# Antibody Fv variants against a DUF4222 domain-containing protein

The target was a bacterial DUF4222 domain-containing protein.

Target sequence: METIRRTRGVPAKRGGRVFDRNLGRFGTIMSARAGYLRIRLDGSRYPTCYHPTWRLDYLDDQGQVIKSTAE

Starting Fv, numbered sequentially along each chain: VH: QVQLVQSGAEVKKPGASVKVSCKASGYNIRLYVMNWMRQAPGQGLEWMGWIFAKLNSTTYADKFQGRVTFTLDTSISTAYMELSRLRSDDTAVYYCARRNLSTTKSVIDKWGQGTLVTVSS VL: DVVMTQSPLSLPVTLGQPASISCRSSQSVVEGGGEAQLHWYLQKPGQSPQLLIYLASNRDWGVPDRFSGSGSGTDFTLKISRVEAEDVGVYYCMQDLQVPFTFGQGTKLEIK

This is the structural model for those sequences.
Amino acid sequence: METIRRTRGVPAKRGGRVFDRNLGRFGTIMSARAGYLRIRLDGSRYPTCYHPTWRLDYLDDQGQVIKSTAE
Amino acid sequence: QVQLVQSGAEVKKPGASVKVSCKASGYNIRLYVMNWMRQAPGQGLEWMGWIFAKLNSTTYADKFQGRVTFTLDTSISTAYMELSRLRSDDTAVYYCARRNLSTTKSVIDKWGQGTLVTVSS
Amino acid sequence: DVVMTQSPLSLPVTLGQPASISCRSSQSVVEGGGEAQLHWYLQKPGQSPQLLIYLASNRDWGVPDRFSGSGSGTDFTLKISRVEAEDVGVYYCMQDLQVPFTFGQGTKLEIK
């Protein structure tokens, strides 16, 4: 997780909330593996792999966007 | 009771624009993703994109990029879809539809009644 | 784009008999090795679509238990155990795993 934060400049953390800007769905960061995030979208039971900078909004604990990676 | 009530049917000439309204009641339109679809006569459904006011975020299907604009006026709980440079194959019923964003159920679950837009010479 | 193909396109059914509708996707609509992002809608005559089944097999609130959904991967089925007159309309499958979201062509269910 720390490597992704440093190398990609994103506030990724376990339990962090995100918004998928393609699908229009919220999700939760579960873990990181091999430079990818494992994100469980709301309504889904299982996480999937996300590139940390591909069309994600990173949210704070109050639901505000603190980093956008649109495009 | 969640309801989406759309503006009435419109007849337009090629080259014009149309703006369809979708008034939401029974929920806060700012907190849910609003999708737009259309259905040409005798054909299936086609997704056009979505808008989300809470995050000031919009996505347009590539087919409509550059011709469609989604807006919201949250003070009157109303979403708008504007389609420009109309042509005859834009004749369709246009639908607004909300995505439920529950942590256990994220699906498009409520649709407006549809707005017929007819484009003819 | 994920192409959704329904079969049959026209389904005349005798009242009280079962009906089955197939939906096939051009690629998997299953996310994360688990849940299919595959939903079923009914458009009754003169009405807008209404949600019936979400995530392949879950009935939406108020949907009668004679409706059931099944399948995984690329092949999905909607079943009606005993068709009633109110079931007449066009049934659509839809995927929202990836943009653009896509619908099947529709299956028109009619009473013989």

All structures described here, and all gains, losses and ties in binding, were computed rather than measured.

## The heavy-chain loops and target F19 to F26

In trial 1, the binder carrying heavy L101H showed about the same predicted affinity as the starting design. Histidine lay against target F26 from CDR-H3, as leucine had. Heavy L55 lost its contact with target F26 and heavy T103 its contact with target D42, at no evident net cost. The substitution was not kept.

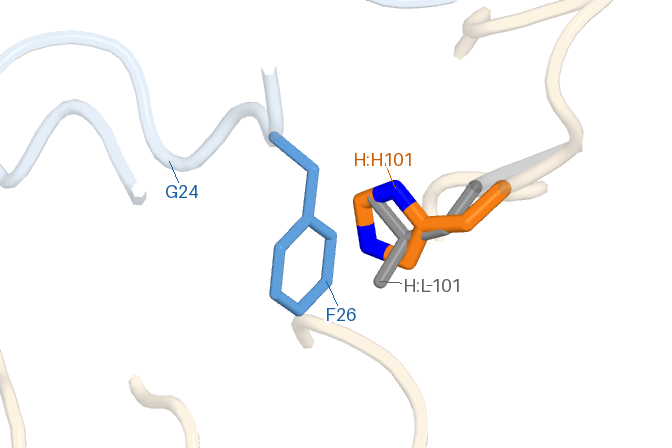
Heavy L101H with target G24 and F26, showing the old side chain in gray, the new one in orange and target residues in blue. Throughout, dashed lines are the polar contacts of just the one model drawn; the discussion ignores those that don't recur across predictions.

Given heavy W50D in trial 2, binding was expected to be greatly diminished. This CDR-H2 tryptophan had covered target F19, R21, N22, L23 and G24 and hydrogen-bonded to the backbone of target N22. Aspartate gave no reliable model of the complex, probably because a small, charged group could not replace so broad a surface.

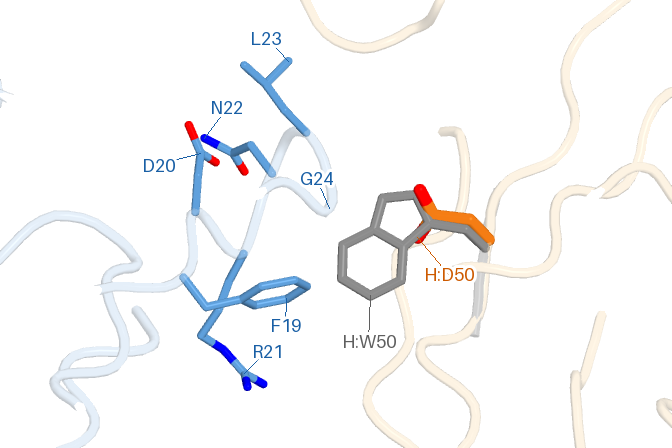
Heavy W50D laid onto the earlier design's pose, with target F19 through G24.

Heavy L55V, in trial 3, was predicted to make a poorer binder than the starting design. Leucine had reached from CDR-H2 into a hydrophobic patch of target F19, F26, L59 and V65. The variant could not be placed with confidence, and the shorter valine may have fallen short of that patch.

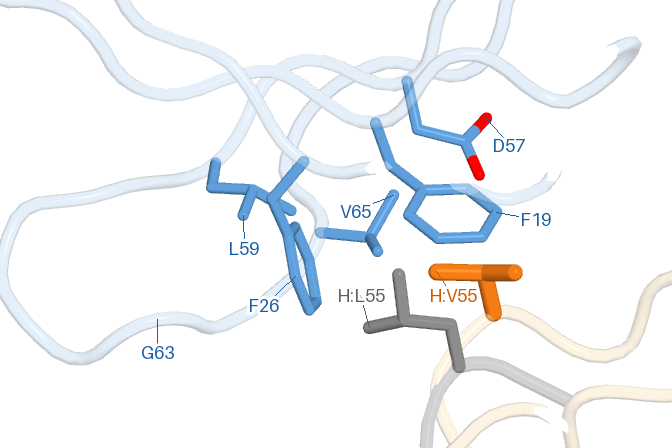
Heavy L55V with target F19, F26, L59 and V65.

In trial 4, heavy R99Y left the Fv a far weaker predicted binder. The CDR-H3 arginine had rested against target R25 despite their like charges, whereas tyrosine yielded no dependable binding geometry. Arginine side chains can stack face to face, so the apparent repulsion may have concealed a useful contact.

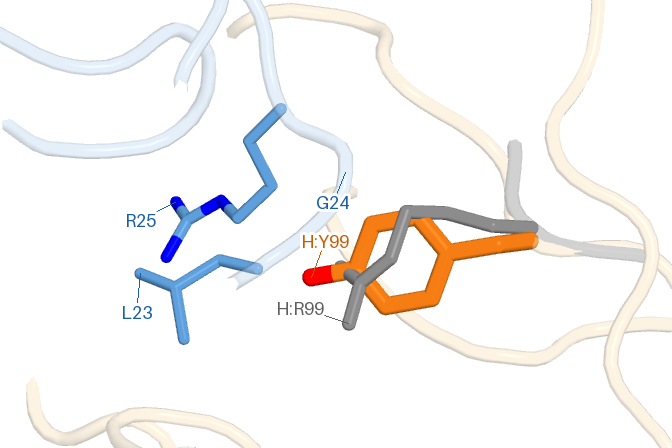
Heavy R99Y laid onto the earlier design's pose, with target L23, G24 and R25.

Compared with the starting design, the binder carrying heavy V33Q in trial 5 showed a loss of predicted affinity. Valine in CDR-H1 had packed against target F19 and G24, which glutamine only grazed. Heavy W50 also lost its packing with target N22 and L23 and its backbone hydrogen bond. New hydrogen bonds elsewhere, to target G24, S44 and R45, apparently did not compensate.

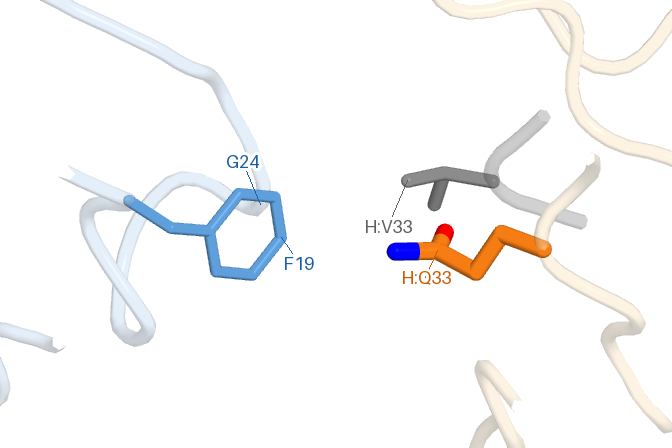
Heavy V33Q with target F19 and G24.

With heavy Y32H in trial 6, binding was expected to improve, and this variant became the best design so far. Neither side chain at this CDR-H1 position touched the target consistently, and heavy T103 lost its packing against target D42. The contacts did not explain the gain.

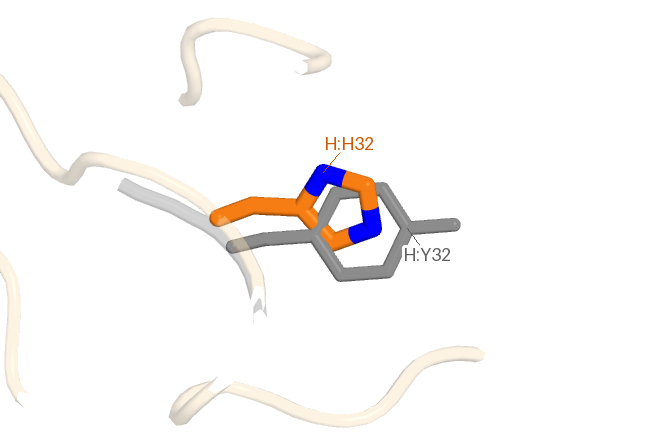
Heavy Y32H, with no target residue close enough to be drawn.

Heavy L101M, added in trial 7, was predicted to make a better binder than the best design so far and was carried forward. Methionine met target F26 as leucine had, and its flexible chain may have fitted the ring more easily than leucine or histidine. Heavy T103 regained target D42 and light E35 gained packing against target S44, while heavy T59 lost its hydrogen bond to target R55.

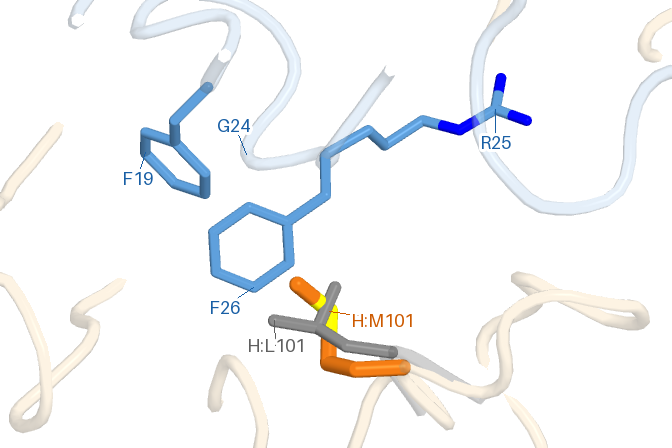
Heavy L101M with target F19, G24, R25 and F26.

## Both chains around target N22, R25 and the D42 to R45 loop

In trial 8, heavy T103E and light V99T together left the Fv about equally good in predicted binding, and neither was kept. Glutamate preserved the packing against target D42 and the hydrogen bond to target G43, which joined two backbones and so needed no particular side chain. Threonine in CDR-L3 stayed against target N22 and added a hydrogen bond to it.

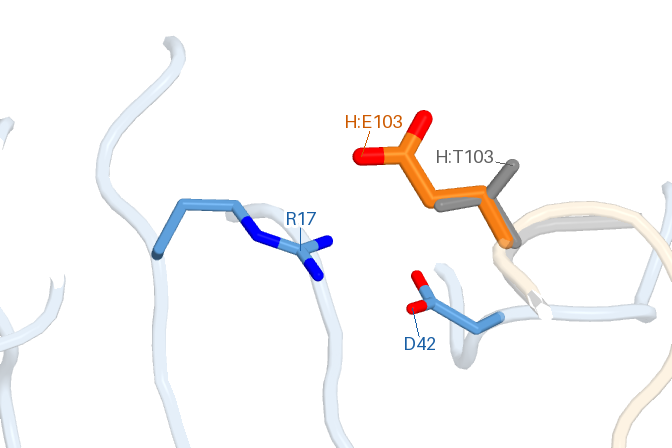
Heavy T103E with target R17 and D42.

Relative to the best design so far, the binder carrying heavy R99K in trial 9 showed a large loss of predicted affinity. Where arginine had packed against target R25, lysine gave no trustworthy complex. Since the charge was conserved, the position seemed to depend on arginine's reach or its flat guanidinium group.

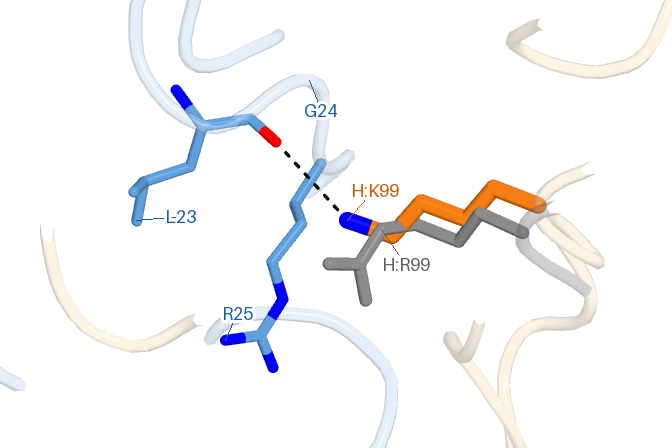
Heavy R99K with target L23, G24 and R25.

Given heavy L55I and light Q37F in trial 10, binding was expected to fall sharply. Isoleucine kept leucine's contacts with target F19, F26 and V65, while phenylalanine traded glutamine's hydrogen bond to target R25 for packing against target R25 and L41. Heavy V33 lost target G24, although new contacts appeared, including a salt bridge from light D96 to target R25. Branching near the backbone, as in heavy L55V, or the missing hydrogen bond could have been responsible, but the trial did not separate them.

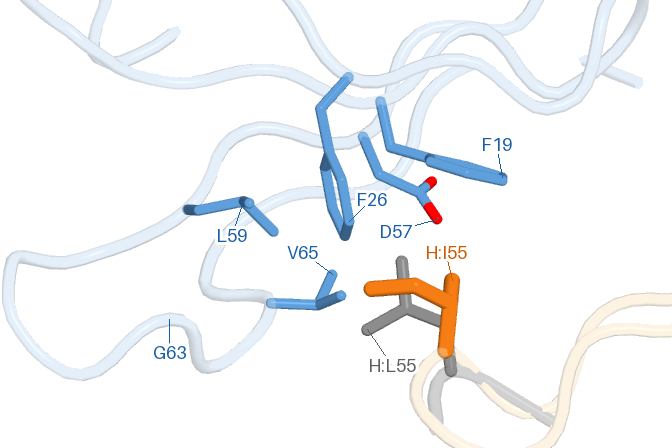
Heavy L55I with target F19, F26, L59 and V65.

Light L55M, in trial 11, was predicted to be on par with the best design so far and was not retained. Both leucine and methionine merely brushed target G43, suggesting that this CDR-L2 position contributed little.

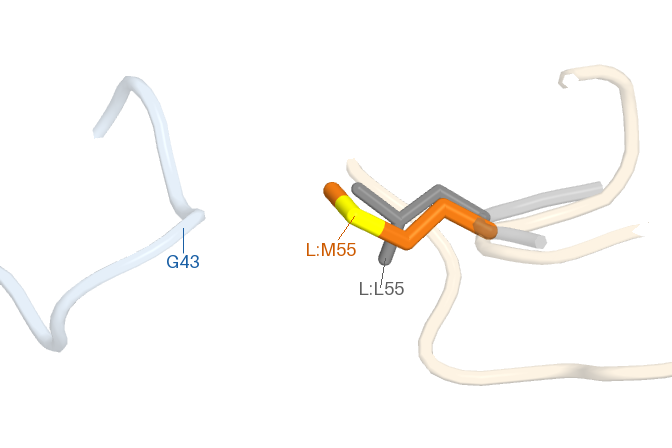
Light L55M with target G43.

In trial 12, light E35Y left the Fv a weaker predicted binder. The CDR-L1 glutamate had formed a salt bridge with target R45 and a hydrogen bond to its backbone. Tyrosine still lay against target S44 and R45 but made neither polar contact, and light E31 lost its packing with target T48. Packing alone seemed a poor replacement for a complementary charge.

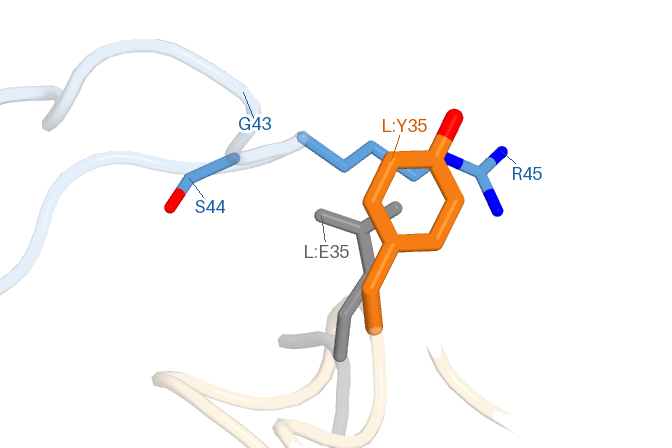
Light E35Y with target G43, S44 and R45.

Against the best design so far, the binder carrying heavy R99L in trial 13 showed a steep drop in predicted affinity. With leucine replacing the arginine beside target R25, the Fv could not be positioned reliably. An aliphatic side chain thus fared like tyrosine and lysine, strengthening the inference that arginine itself mattered.

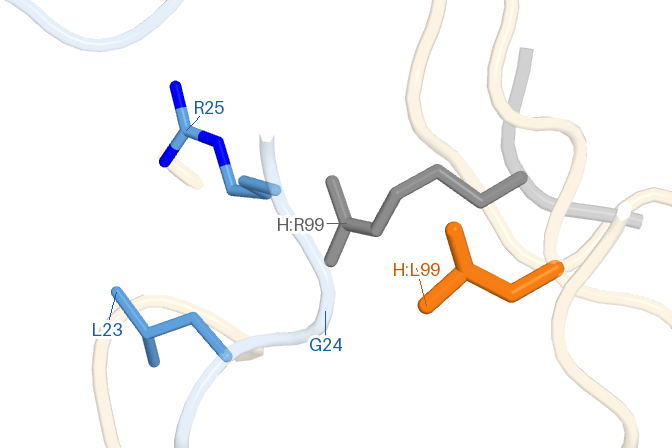
Heavy R99L with target L23, G24 and R25.

## The rim near target R21 and S44

With heavy T59W and heavy S106E in trial 14, binding was expected to diminish. Tryptophan exchanged threonine's hydrogen bond to the target R21 backbone for packing and a hydrogen bond with target N22. Glutamate pressed against target D42, which serine had scarcely reached, bringing two acidic groups together. Light E35 lost its packing with target S44 and its hydrogen bond to target R45, and light Q37 lost its hydrogen bond to target R25. Either substitution could have caused the decline.

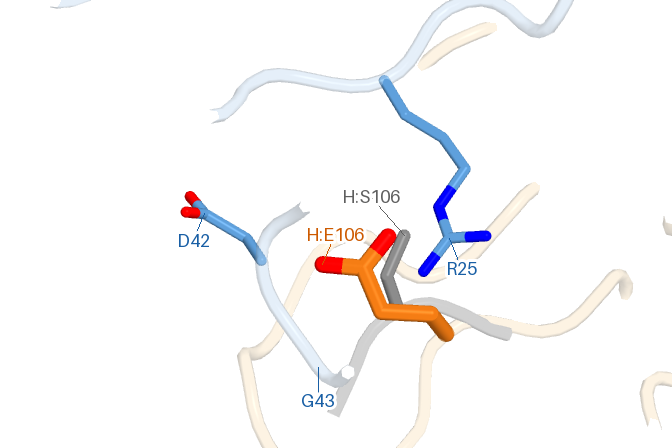
Heavy S106E with target R25, D42 and G43.

Light V30D and light E31N, paired in trial 15, were predicted to make a better binder than the best design so far, and both were kept. Light position 30 made no lasting target contact before or after. At light position 31, packing against target T48 gave way to a hydrogen bond with target S44, against which light E35 no longer packed. The new bond may have helped, but neither substitution was tested alone.

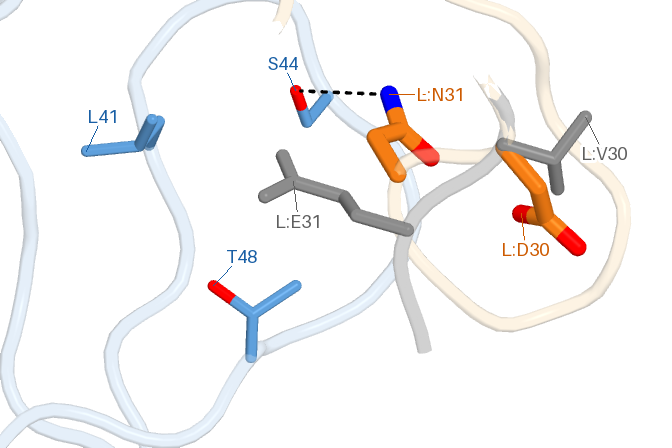
Light E31N and light V30D with target L41, S44 and T48.

In trial 16, heavy S57M left the Fv a weaker predicted binder. Serine in CDR-H2 had only skimmed target F19 and R21, whereas methionine packed against both and against target D57. The added contacts did not explain the loss, although a larger nonpolar group may have been ill suited to this partly charged surface.

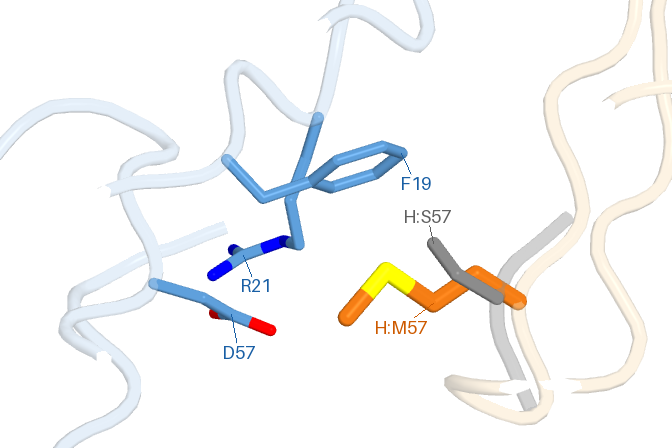
Heavy S57M with target F19, R21 and D57.

## The interface as a whole

The best design overall carried heavy Y32H, heavy L101M, light V30D and light E31N. It was predicted to bind far better than the starting design, and its interface was modelled with confidence.

Final Fv: VH: QVQLVQSGAEVKKPGASVKVSCKASGYNIRLHVMNWMRQAPGQGLEWMGWIFAKLNSTTYADKFQGRVTFTLDTSISTAYMELSRLRSDDTAVYYCARRNMSTTKSVIDKWGQGTLVTVSS VL: DVVMTQSPLSLPVTLGQPASISCRSSQSVDNGGGEAQLHWYLQKPGQSPQLLIYLASNRDWGVPDRFSGSGSGTDFTLKISRVEAEDVGVYYCMQDLQVPFTFGQGTKLEIK

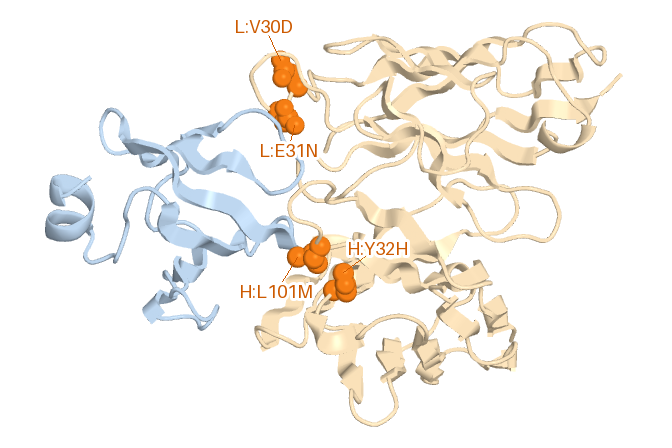
The whole final complex, with the target in pale blue, the binder in pale orange and side chains that differ from the start as orange spheres.

The predictions favored aromatic and nonpolar side chains over the target stretch from F19 to F26. These were a broad tryptophan at heavy 50, a compact valine at heavy 33, leucine rather than valine at heavy 55, and methionine at heavy 101. Heavy F52 and light F101 also packed there but were never varied. Beside target R25, arginine at heavy 99 was strongly preferred to every replacement tried.

Around this core, the predictions favored polar partners, notably glutamate at light 35 for target R45. The best design also made hydrogen bonds from light N31 to target S44, light Q37 to target R25 and heavy T59 to target R21 and R55, though these positions were changed only in paired trials. Histidine at heavy 32 was favored without any steady contact. The predictions argued against shrinking the hydrophobic anchors, replacing heavy R99 merely because it faced a like charge, or adding bulk at heavy 57 for the sake of more contacts.